The target is a DUF3795 domain-containing protein from Candidatus Cloacimonas sp., possibly a single domain of the full protein. Its binding site is largely helical, with hydrophobic side chains bordered by charged ones and by loops. The binder is a 113-residue nanobody. Every structure and binding outcome here is a computed prediction, with no experimental measurement behind it.

Target sequence: MKKLISACGIDCSKCEAYIATINDDNDLRQKVAVEWSKRYQHQMSHAEINCNACQSEGIKFSWCAKCPIRACATAKGYRTCAECSDLPCDTNKFLYEVAPEALANLKELM

Starting nanobody: DVQLQASGGGSVQAGGSLRLSCVASQNISNLDGLGWYRQVPGSQRERVALIYMFLTNYAGSVEGRFTISRDNAKNSIYLQMNNLKPEDSAVYYCRAHNGRDYWGQGTQVTVSS

Computed backbone of the complex, before any changes:
Amino acid sequence: MKKLISACGIDCSKCEAYIATINDDNDLRQKVAVEWSKRYQHQMSHAEINCNACQSEGIKFSWCAKCPIRACATAKGYRTCAECSDLPCDTNKFLYEVAPEALANLKELM
Amino acid sequence: DVQLQASGGGSVQAGGSLRLSCVASQNISNLDGLGWYRQVPGSQRERVALIYMFLTNYAGSVEGRFTISRDNAKNSIYLQMNNLKPEDSAVYYCRAHNGRDYWGQGTQVTVSS
């Protein structure tokens, strides 16, 4: 399985929204919509579950489209935060406490 | 700015349960991350349970005993603490993240053997 490392270091190839999008799998979209609606207590429909990965072309899931980490990297002309001398920073360090493998992924790129 | 108010601490015998609450001044569905930390005097604050988007993370020492949850309608996050042990005694702090960190005041948990 090929890794798709996002700006913040998360591997998009493991994300069910990405998997549903590349396979055009509406059953999986519905599963994700139900699970994420409950987890965030925010109603989502299967039609909203579309994501072509953080740094690829195409549609991104709404959270990824609004992500402040992606926005910061893009504004600085970076593909990932591995290119930033301030890594980890106030914008992204909470994520690395939740998912330390994301930071490890970025360090492998350095 | 986000203001956080933690409550629910107290004294309990080992094996008991407590539920901590943290109320935010803003809609928590708009926050990047939410979590609970704890601190024993003379030590750094340590992670207990965190939420970031659809990800959760628990410290190994509490996994299976503690559960973090949220109630967006009440702008609250919770920490359900079961099978408490004396080593869980600490001041517990809630944290919110939205480009920067916000911390609540602590609530003391004391577990006696």
């Amino acid at each position: 399985m090929k890794k798709l490392i996002s700006a913040c270091g998360i591997d998009c190839s493991k994300c069910e929204a990405y998997i549903a999008t590349i396979n055009d799998d509406n059953d999986l979209r519905q599963k994700v919509a139900v699970e994420w609606s409950k987890r965030y207590q925010h109603q989502m429909s299967h039609a909203e579950i579309n994501c072509n990965a953080c740094q690829s072309e195409g549609i991104k899931f709404s959270w990824c489209a609004k992500c402040p980490i992606r926005a910061c990297a893009t504004a600085k002309g970076y593909r990932t935060c591995a290119e930033c001398s301030d890594l980890p920073c106030d914008t992204n360090k909470f994520l690395y406490e939740v998912a330390p493998e994301a930071l490890a992924n970025l360090k492998e790129l350095m | 700015d986000v203001q956080l108010q933690a409550s629910g601490g107290g004294s309990v015998q080992a094996g008991g349960s407590l539920r901590l609450s943290c109320v935010a001044s803003q809609n928590i569905s708009n926050l990047d991350g939410l979590g609970w930390y704890r601190q024993v005097p003379g030590s750094q604050r340590e992670r207990v349970a965190l939420i970031y988007m659809f990800l959760t993370n628990y410290a190994g020492s509490v996994e299976g005993r503690f559960t973090i949850s949220r109630d967006n309608a009440k702008n609250s996050i919770y920490l359900q603490m079961n099978n408490l042990k004396p080593e869980d005694s600490a001041v517990y702090y809630c944290r919110a993240h939205n480009g920067r960190d916000y911390w609540g005041q602590g609530t003391q948990v004391t577990v006696s053997s």

Numbering runs sequentially along each chain, not by an antibody scheme. At the start, the binder's CDR2 loop lies against target Phe94, Leu95 and Val98 and reaches across to target Trp36, Arg39, Tyr40 and Trp63. Its CDR3 meets target Asp90, Phe94 and Glu97, while framework Tyr37 hydrogen-bonds to that same glutamate. This design is the current lead until a variant beats it.

The first trial is p.Leu50His/p.Gly99Tyr, whose affinity is estimated to be far below the current lead's. In CDR2, Leu50 rests against target Phe94, Glu97 and Val98; in CDR3, Gly99 grazes target Asp90 and Thr91. The variant has no reliable modelled pose. Polar histidine may suit the greasy patch poorly, or tyrosine may crowd the target loop.

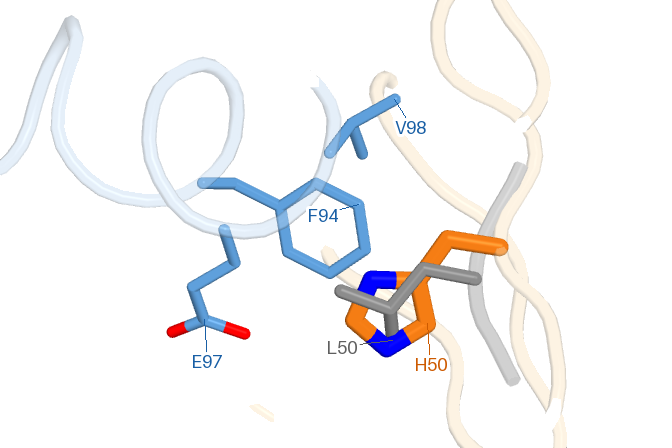
The p.Leu50His change beside target Phe94, Glu97 and Val98, with the old side chain gray, the new one orange and target residues blue. Dashes in these pictures mark polar contacts in a single prediction; only those that persist from model to model count as bonds in the text.

The p.Gly33Ala/p.His97Leu variant probably binds much less strongly. CDR1's Gly33 skims target Phe94, while His97 packs against that ring and hydrogen-bonds to the backbone of target Asp90. Leucine's side chain cannot make such a bond, but with no dependable pose, the cause stays uncertain.

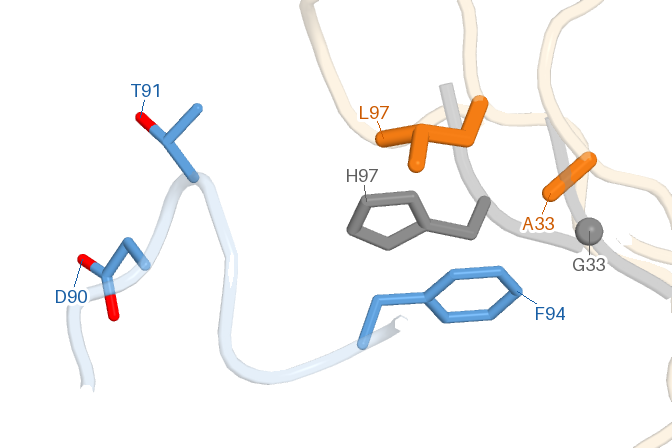
The p.Gly33Ala/p.His97Leu changes near target Asp90, Thr91 and Phe94.

If p.Leu34Phe/p.Leu50Asp is engineered in, the target is expected to find a far looser partner. Leu34 of CDR1 only brushes target Phe94. The complex is not confidently modelled, but aspartate at binder position 50 would put a negative charge against hydrophobic surface and near target Glu97, a plausible double penalty.

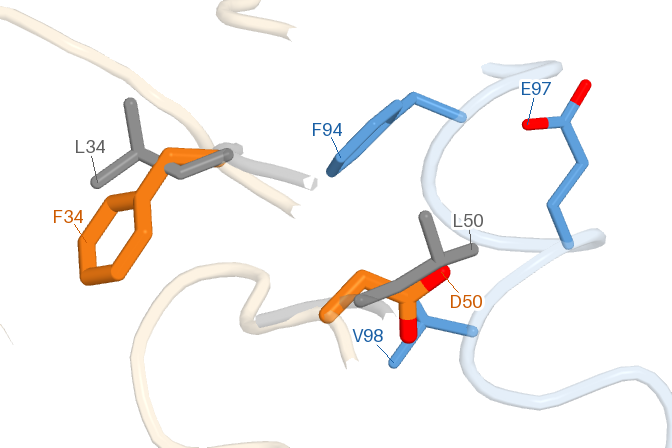
The p.Leu34Phe/p.Leu50Asp changes near target Phe94, Glu97 and Val98.

For binding, p.Gly33Val/p.Tyr52Asn presumably makes the nanobody far inferior to the current lead. CDR2's Tyr52 covers target Phe94, Leu95 and Val98, which small, polar asparagine is unlikely to match. Valine also adds bulk where glycine had no side chain. No convincing pose emerges.

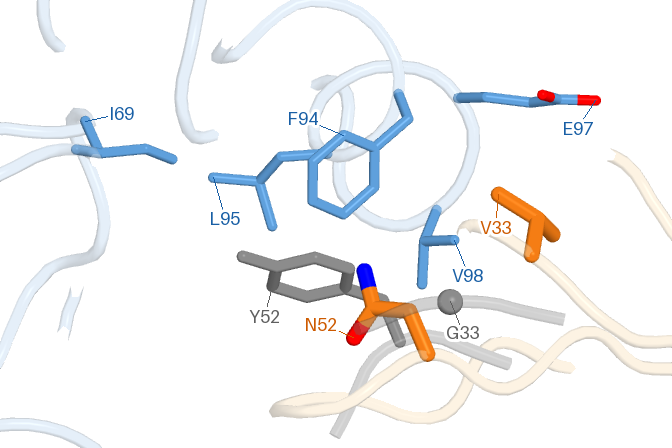
The p.Gly33Val/p.Tyr52Asn changes near target Phe94, Leu95 and Val98.

With p.Tyr52Glu/p.Arg95Gln, predicted affinity falls steeply. In CDR3, Arg95 leans on target Phe94 and forms a salt bridge with target Glu97. The variant's placement is uncertain, but glutamine lacks the charge for that bridge, and glutamate would face a hydrophobic patch.

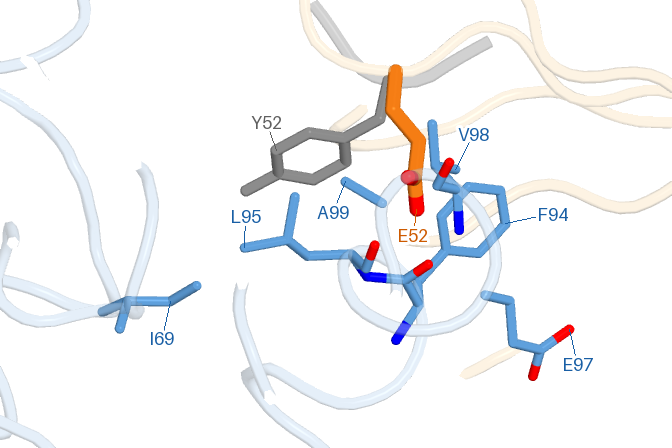
The p.Tyr52Glu change, overlaid on the lead's pose, near target Phe94, Leu95 and Val98.

Next, p.Gly33Thr/p.Leu55Phe is examined, and modelled binding is greatly diminished. CDR2's Leu55 lightly touches target Ile10, Leu95, Val98 and Ala99. Such slight contacts explain little, and the variant yields no trustworthy pose. Alanine, valine and threonine at binder position 33 have all accompanied large losses, hinting at limited room, though each had a partner change.

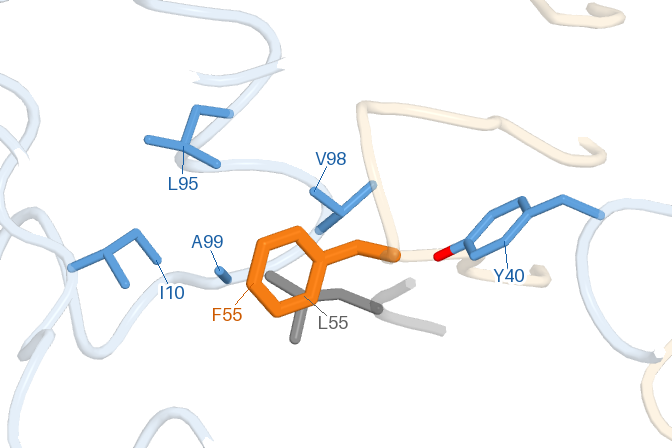
The p.Leu55Phe change near target Ile10, Leu95, Val98 and Ala99.

The affinity of p.Gly35Tyr/p.Leu50Ile is estimated to be lower than the current lead's. CDR1's Gly35 hardly reaches target Phe94; tyrosine there hydrogen-bonds to target Glu97, but binder Tyr37 loses its own bond to that residue. Ile50 keeps only target Val98, and binder Arg95 comes off target Phe94. New packing elsewhere, including binder Asp32 on that ring, apparently fails to compensate.

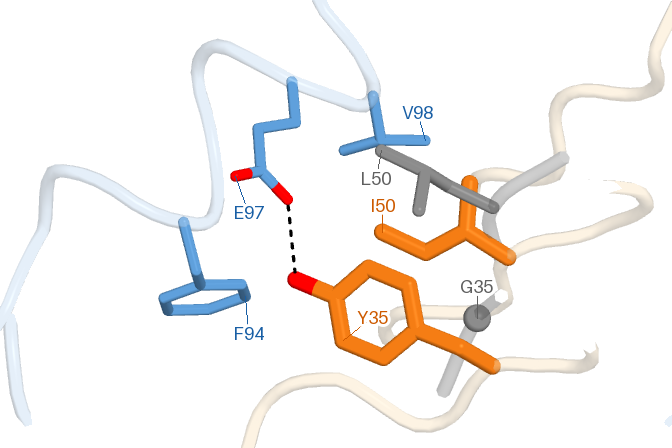
The p.Gly35Tyr/p.Leu50Ile changes near target Phe94, Glu97 and Val98.

The p.Phe54Leu/p.Asn57Pro variant probably binds far more weakly. In CDR2, Phe54 packs against target Trp36 and makes a backbone hydrogen bond with target Arg39, while Asn57 touches target Val98 and bonds to its backbone. No firm pose is found. Proline cannot donate a hydrogen bond and may distort the loop.

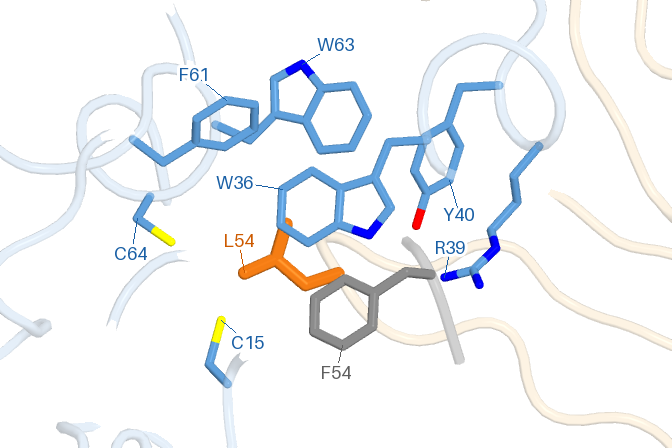
The p.Phe54Leu change near target Trp36, Arg39 and Trp63.

Given p.Gly35Arg/p.Tyr52Leu, the target is expected to find a much looser partner. The model cannot settle on a complex. Leucine is hydrophobic but may cover target Phe94, Leu95 and Val98 less well than a ring, and arginine may not fit in glycine's place.

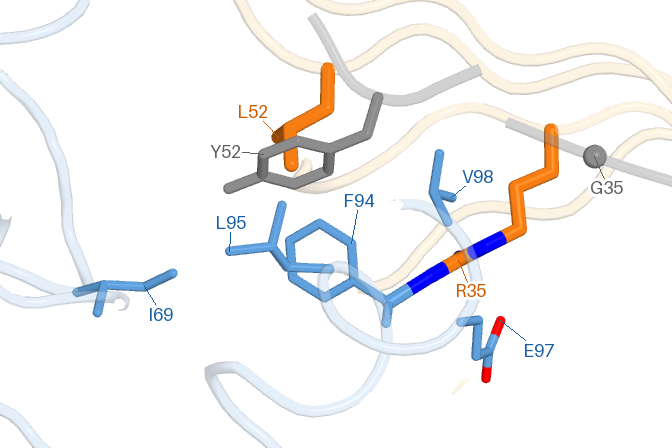
The p.Gly35Arg/p.Tyr52Leu changes near target Phe94, Leu95 and Val98.

As a binder, p.Gly35Phe/p.Arg95Thr is presumably much inferior to the current lead. Short, neutral threonine cannot form the salt bridge to target Glu97, and phenylalanine adds bulk near target Phe94. Without a credible pose, either could be responsible.

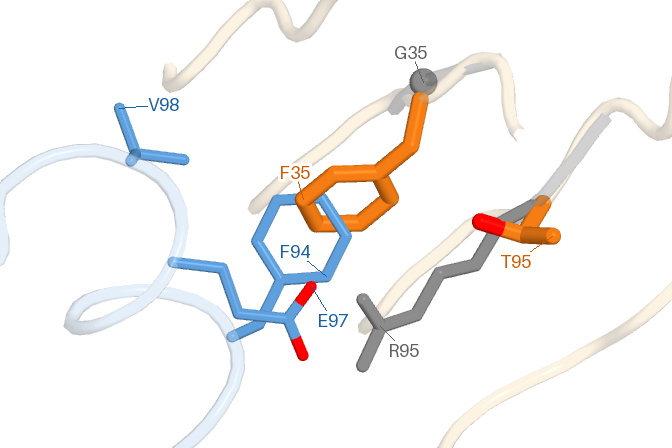
The p.Gly35Phe/p.Arg95Thr changes, overlaid on the lead's pose, near target Phe94, Glu97 and Val98.

With p.Phe54Lys/p.Arg95Lys, predicted affinity stays about where it was. Lys95 preserves both the salt bridge to target Glu97 and the packing on target Phe94. Lys54 retains the backbone bond to target Arg39 and lies against target Trp36 and now Trp63, its long hydrocarbon stem perhaps standing in for the ring. The starting design remains the current lead.

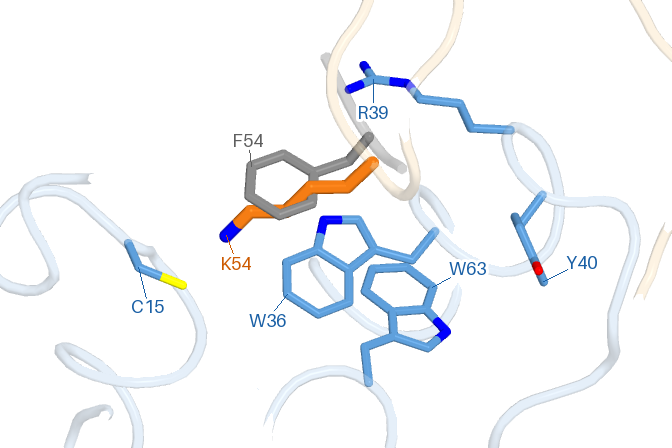
The p.Phe54Lys change near target Trp36, Arg39 and Trp63.

Here p.Tyr52Phe/p.Arg95His is examined, and computed binding is diminished. Phe52 holds target Leu95 and Val98 but trades target Phe94 for Ile69. His95, usually uncharged, still touches target Phe94 but makes no salt bridge, a likely cost. Binder Ile51, Met53 and Phe54 gain contacts with target Arg39, Cys64 and Cys15 respectively, while framework Asn72 loses its bond to target Tyr40's backbone.

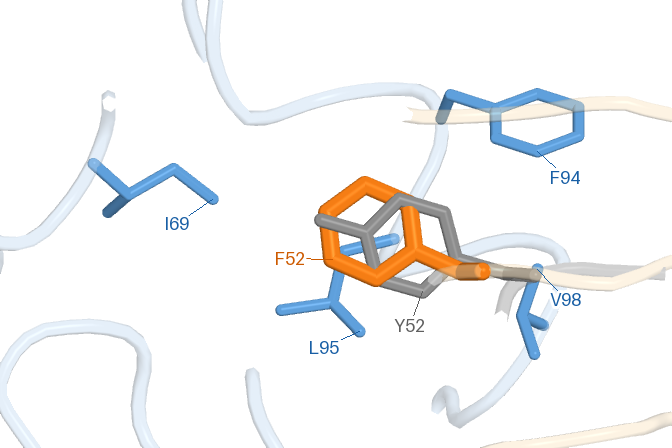
The p.Tyr52Phe change near target Ile69, Phe94, Leu95 and Val98.

The affinity of p.His97Tyr/p.Gly99Ser is estimated to be higher than the current lead's. Tyr97 keeps histidine's bond to the backbone of target Asp90 and its contact with target Phe94, and adds packing on target Lys93. Ser99 merely grazes target Asp90. The larger ring plausibly helps, though neither change is tested alone. The shifts at binder Ile51, Met53, Phe54 and Asn72 repeat those of the previous trial, so cannot by themselves explain the gain. Both changes carry forward.

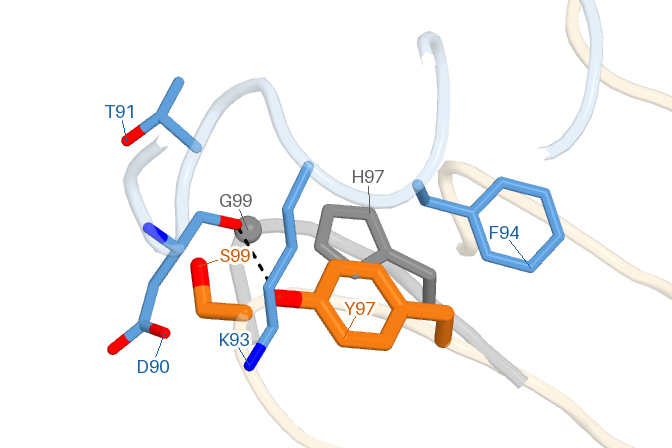
The p.His97Tyr/p.Gly99Ser changes near target Asp90, Thr91, Lys93 and Phe94.

The p.Phe54Asn/p.Leu55Pro variant probably binds much less strongly than the new lead. In that lead, Phe54 nestles against target Cys15, Trp36 and Trp63, and Leu55 against target Ile10. The variant has no assured pose. Asparagine offers little hydrophobic surface, and proline may bend CDR2 unfavorably.

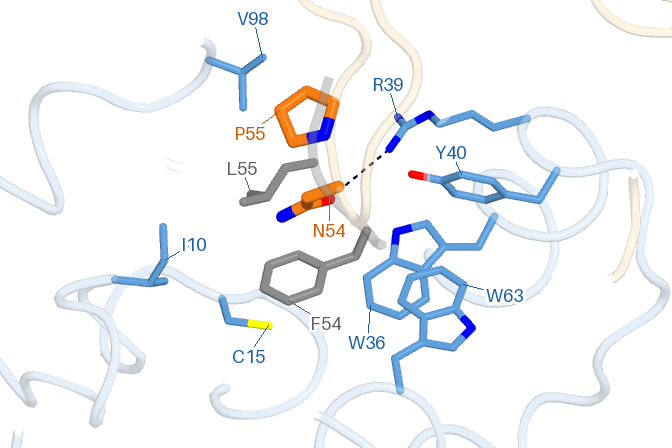
The p.Phe54Asn/p.Leu55Pro changes near target Ile10, Cys15, Trp36 and Trp63.

If p.Asp32Leu/p.Arg95Leu is introduced, the target is expected to find a far looser partner. CDR1's Asp32 scarcely touches target Pro68, whereas Leu32 packs against target Pro68 and Trp63. Leu95 stays on target Phe94 but forfeits the salt bridge, and framework Arg70 loses its backbone bonds with target Arg39 and Gln41. These losses seem to outweigh the added packing and new hydrogen bonds elsewhere.

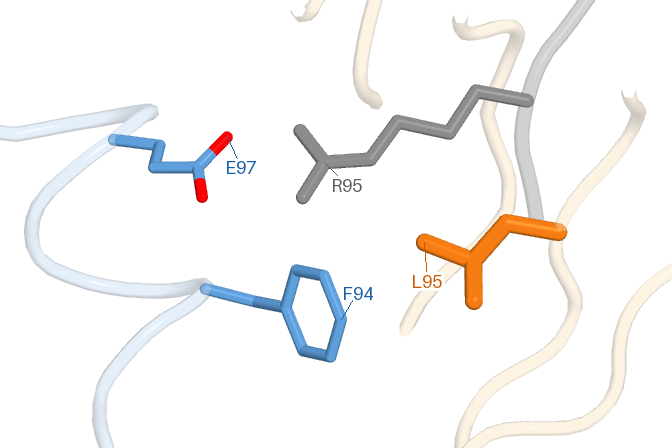
The p.Arg95Leu change near target Phe94 and Glu97.

For binding, p.Asp32Asn/p.Tyr52Phe presumably makes the nanobody superior to the current lead. Phe52 keeps tyrosine's contacts with target Phe94, Leu95 and Val98, so the hydroxyl looks dispensable. Asn32 sheds a negative charge and brushes target Thr91 and Phe94 as well as Pro68, while framework Tyr78 gains packing on target Gln41. These modest differences do not clearly explain the improvement, but they strengthen the suspicion that p.Arg95His caused the earlier loss alongside p.Tyr52Phe. Both changes are kept.

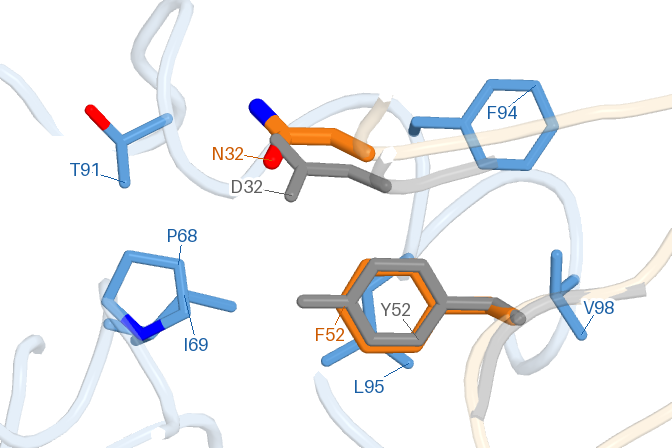
The p.Asp32Asn/p.Tyr52Phe changes near target Pro68, Thr91, Phe94, Leu95 and Val98.

The best design is therefore p.Asp32Asn/p.Tyr52Phe/p.His97Tyr/p.Gly99Ser, predicted to bind far better than the start, with a confidently modelled interface.

Final nanobody: DVQLQASGGGSVQAGGSLRLSCVASQNISNLNGLGWYRQVPGSQRERVALIFMFLTNYAGSVEGRFTISRDNAKNSIYLQMNNLKPEDSAVYYCRAYNSRDYWGQGTQVTVSS

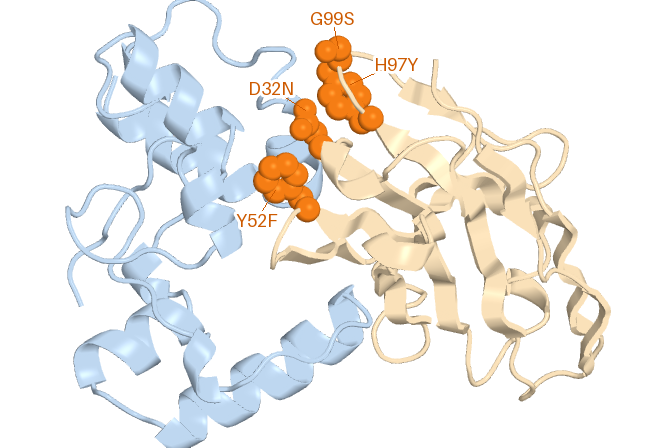
The final complex, with the target pale blue, the binder pale orange and side chains that differ from the start as orange spheres.

The predictions favor a binder that covers target Phe94, Leu95 and Val98 with leucine at position 50 and an aromatic ring at 52. Target Glu97 appears to want a positive partner, arginine or lysine at binder position 95, plus Tyr37's hydrogen bond. Tyrosine at binder position 97 suits target Asp90, Lys93 and Phe94. Against the target's tryptophans, binder position 54 accepts phenylalanine or lysine, while binder Met53, Phe54 and Arg70 secure target Arg39 to Gln41 through backbone bonds.

Because changes always come in pairs, the warnings are inferences: avoid polar or acidic side chains at binder positions 50 and 52, loss of charge at 95, added bulk at 33 and 35, and proline at 55 or 57.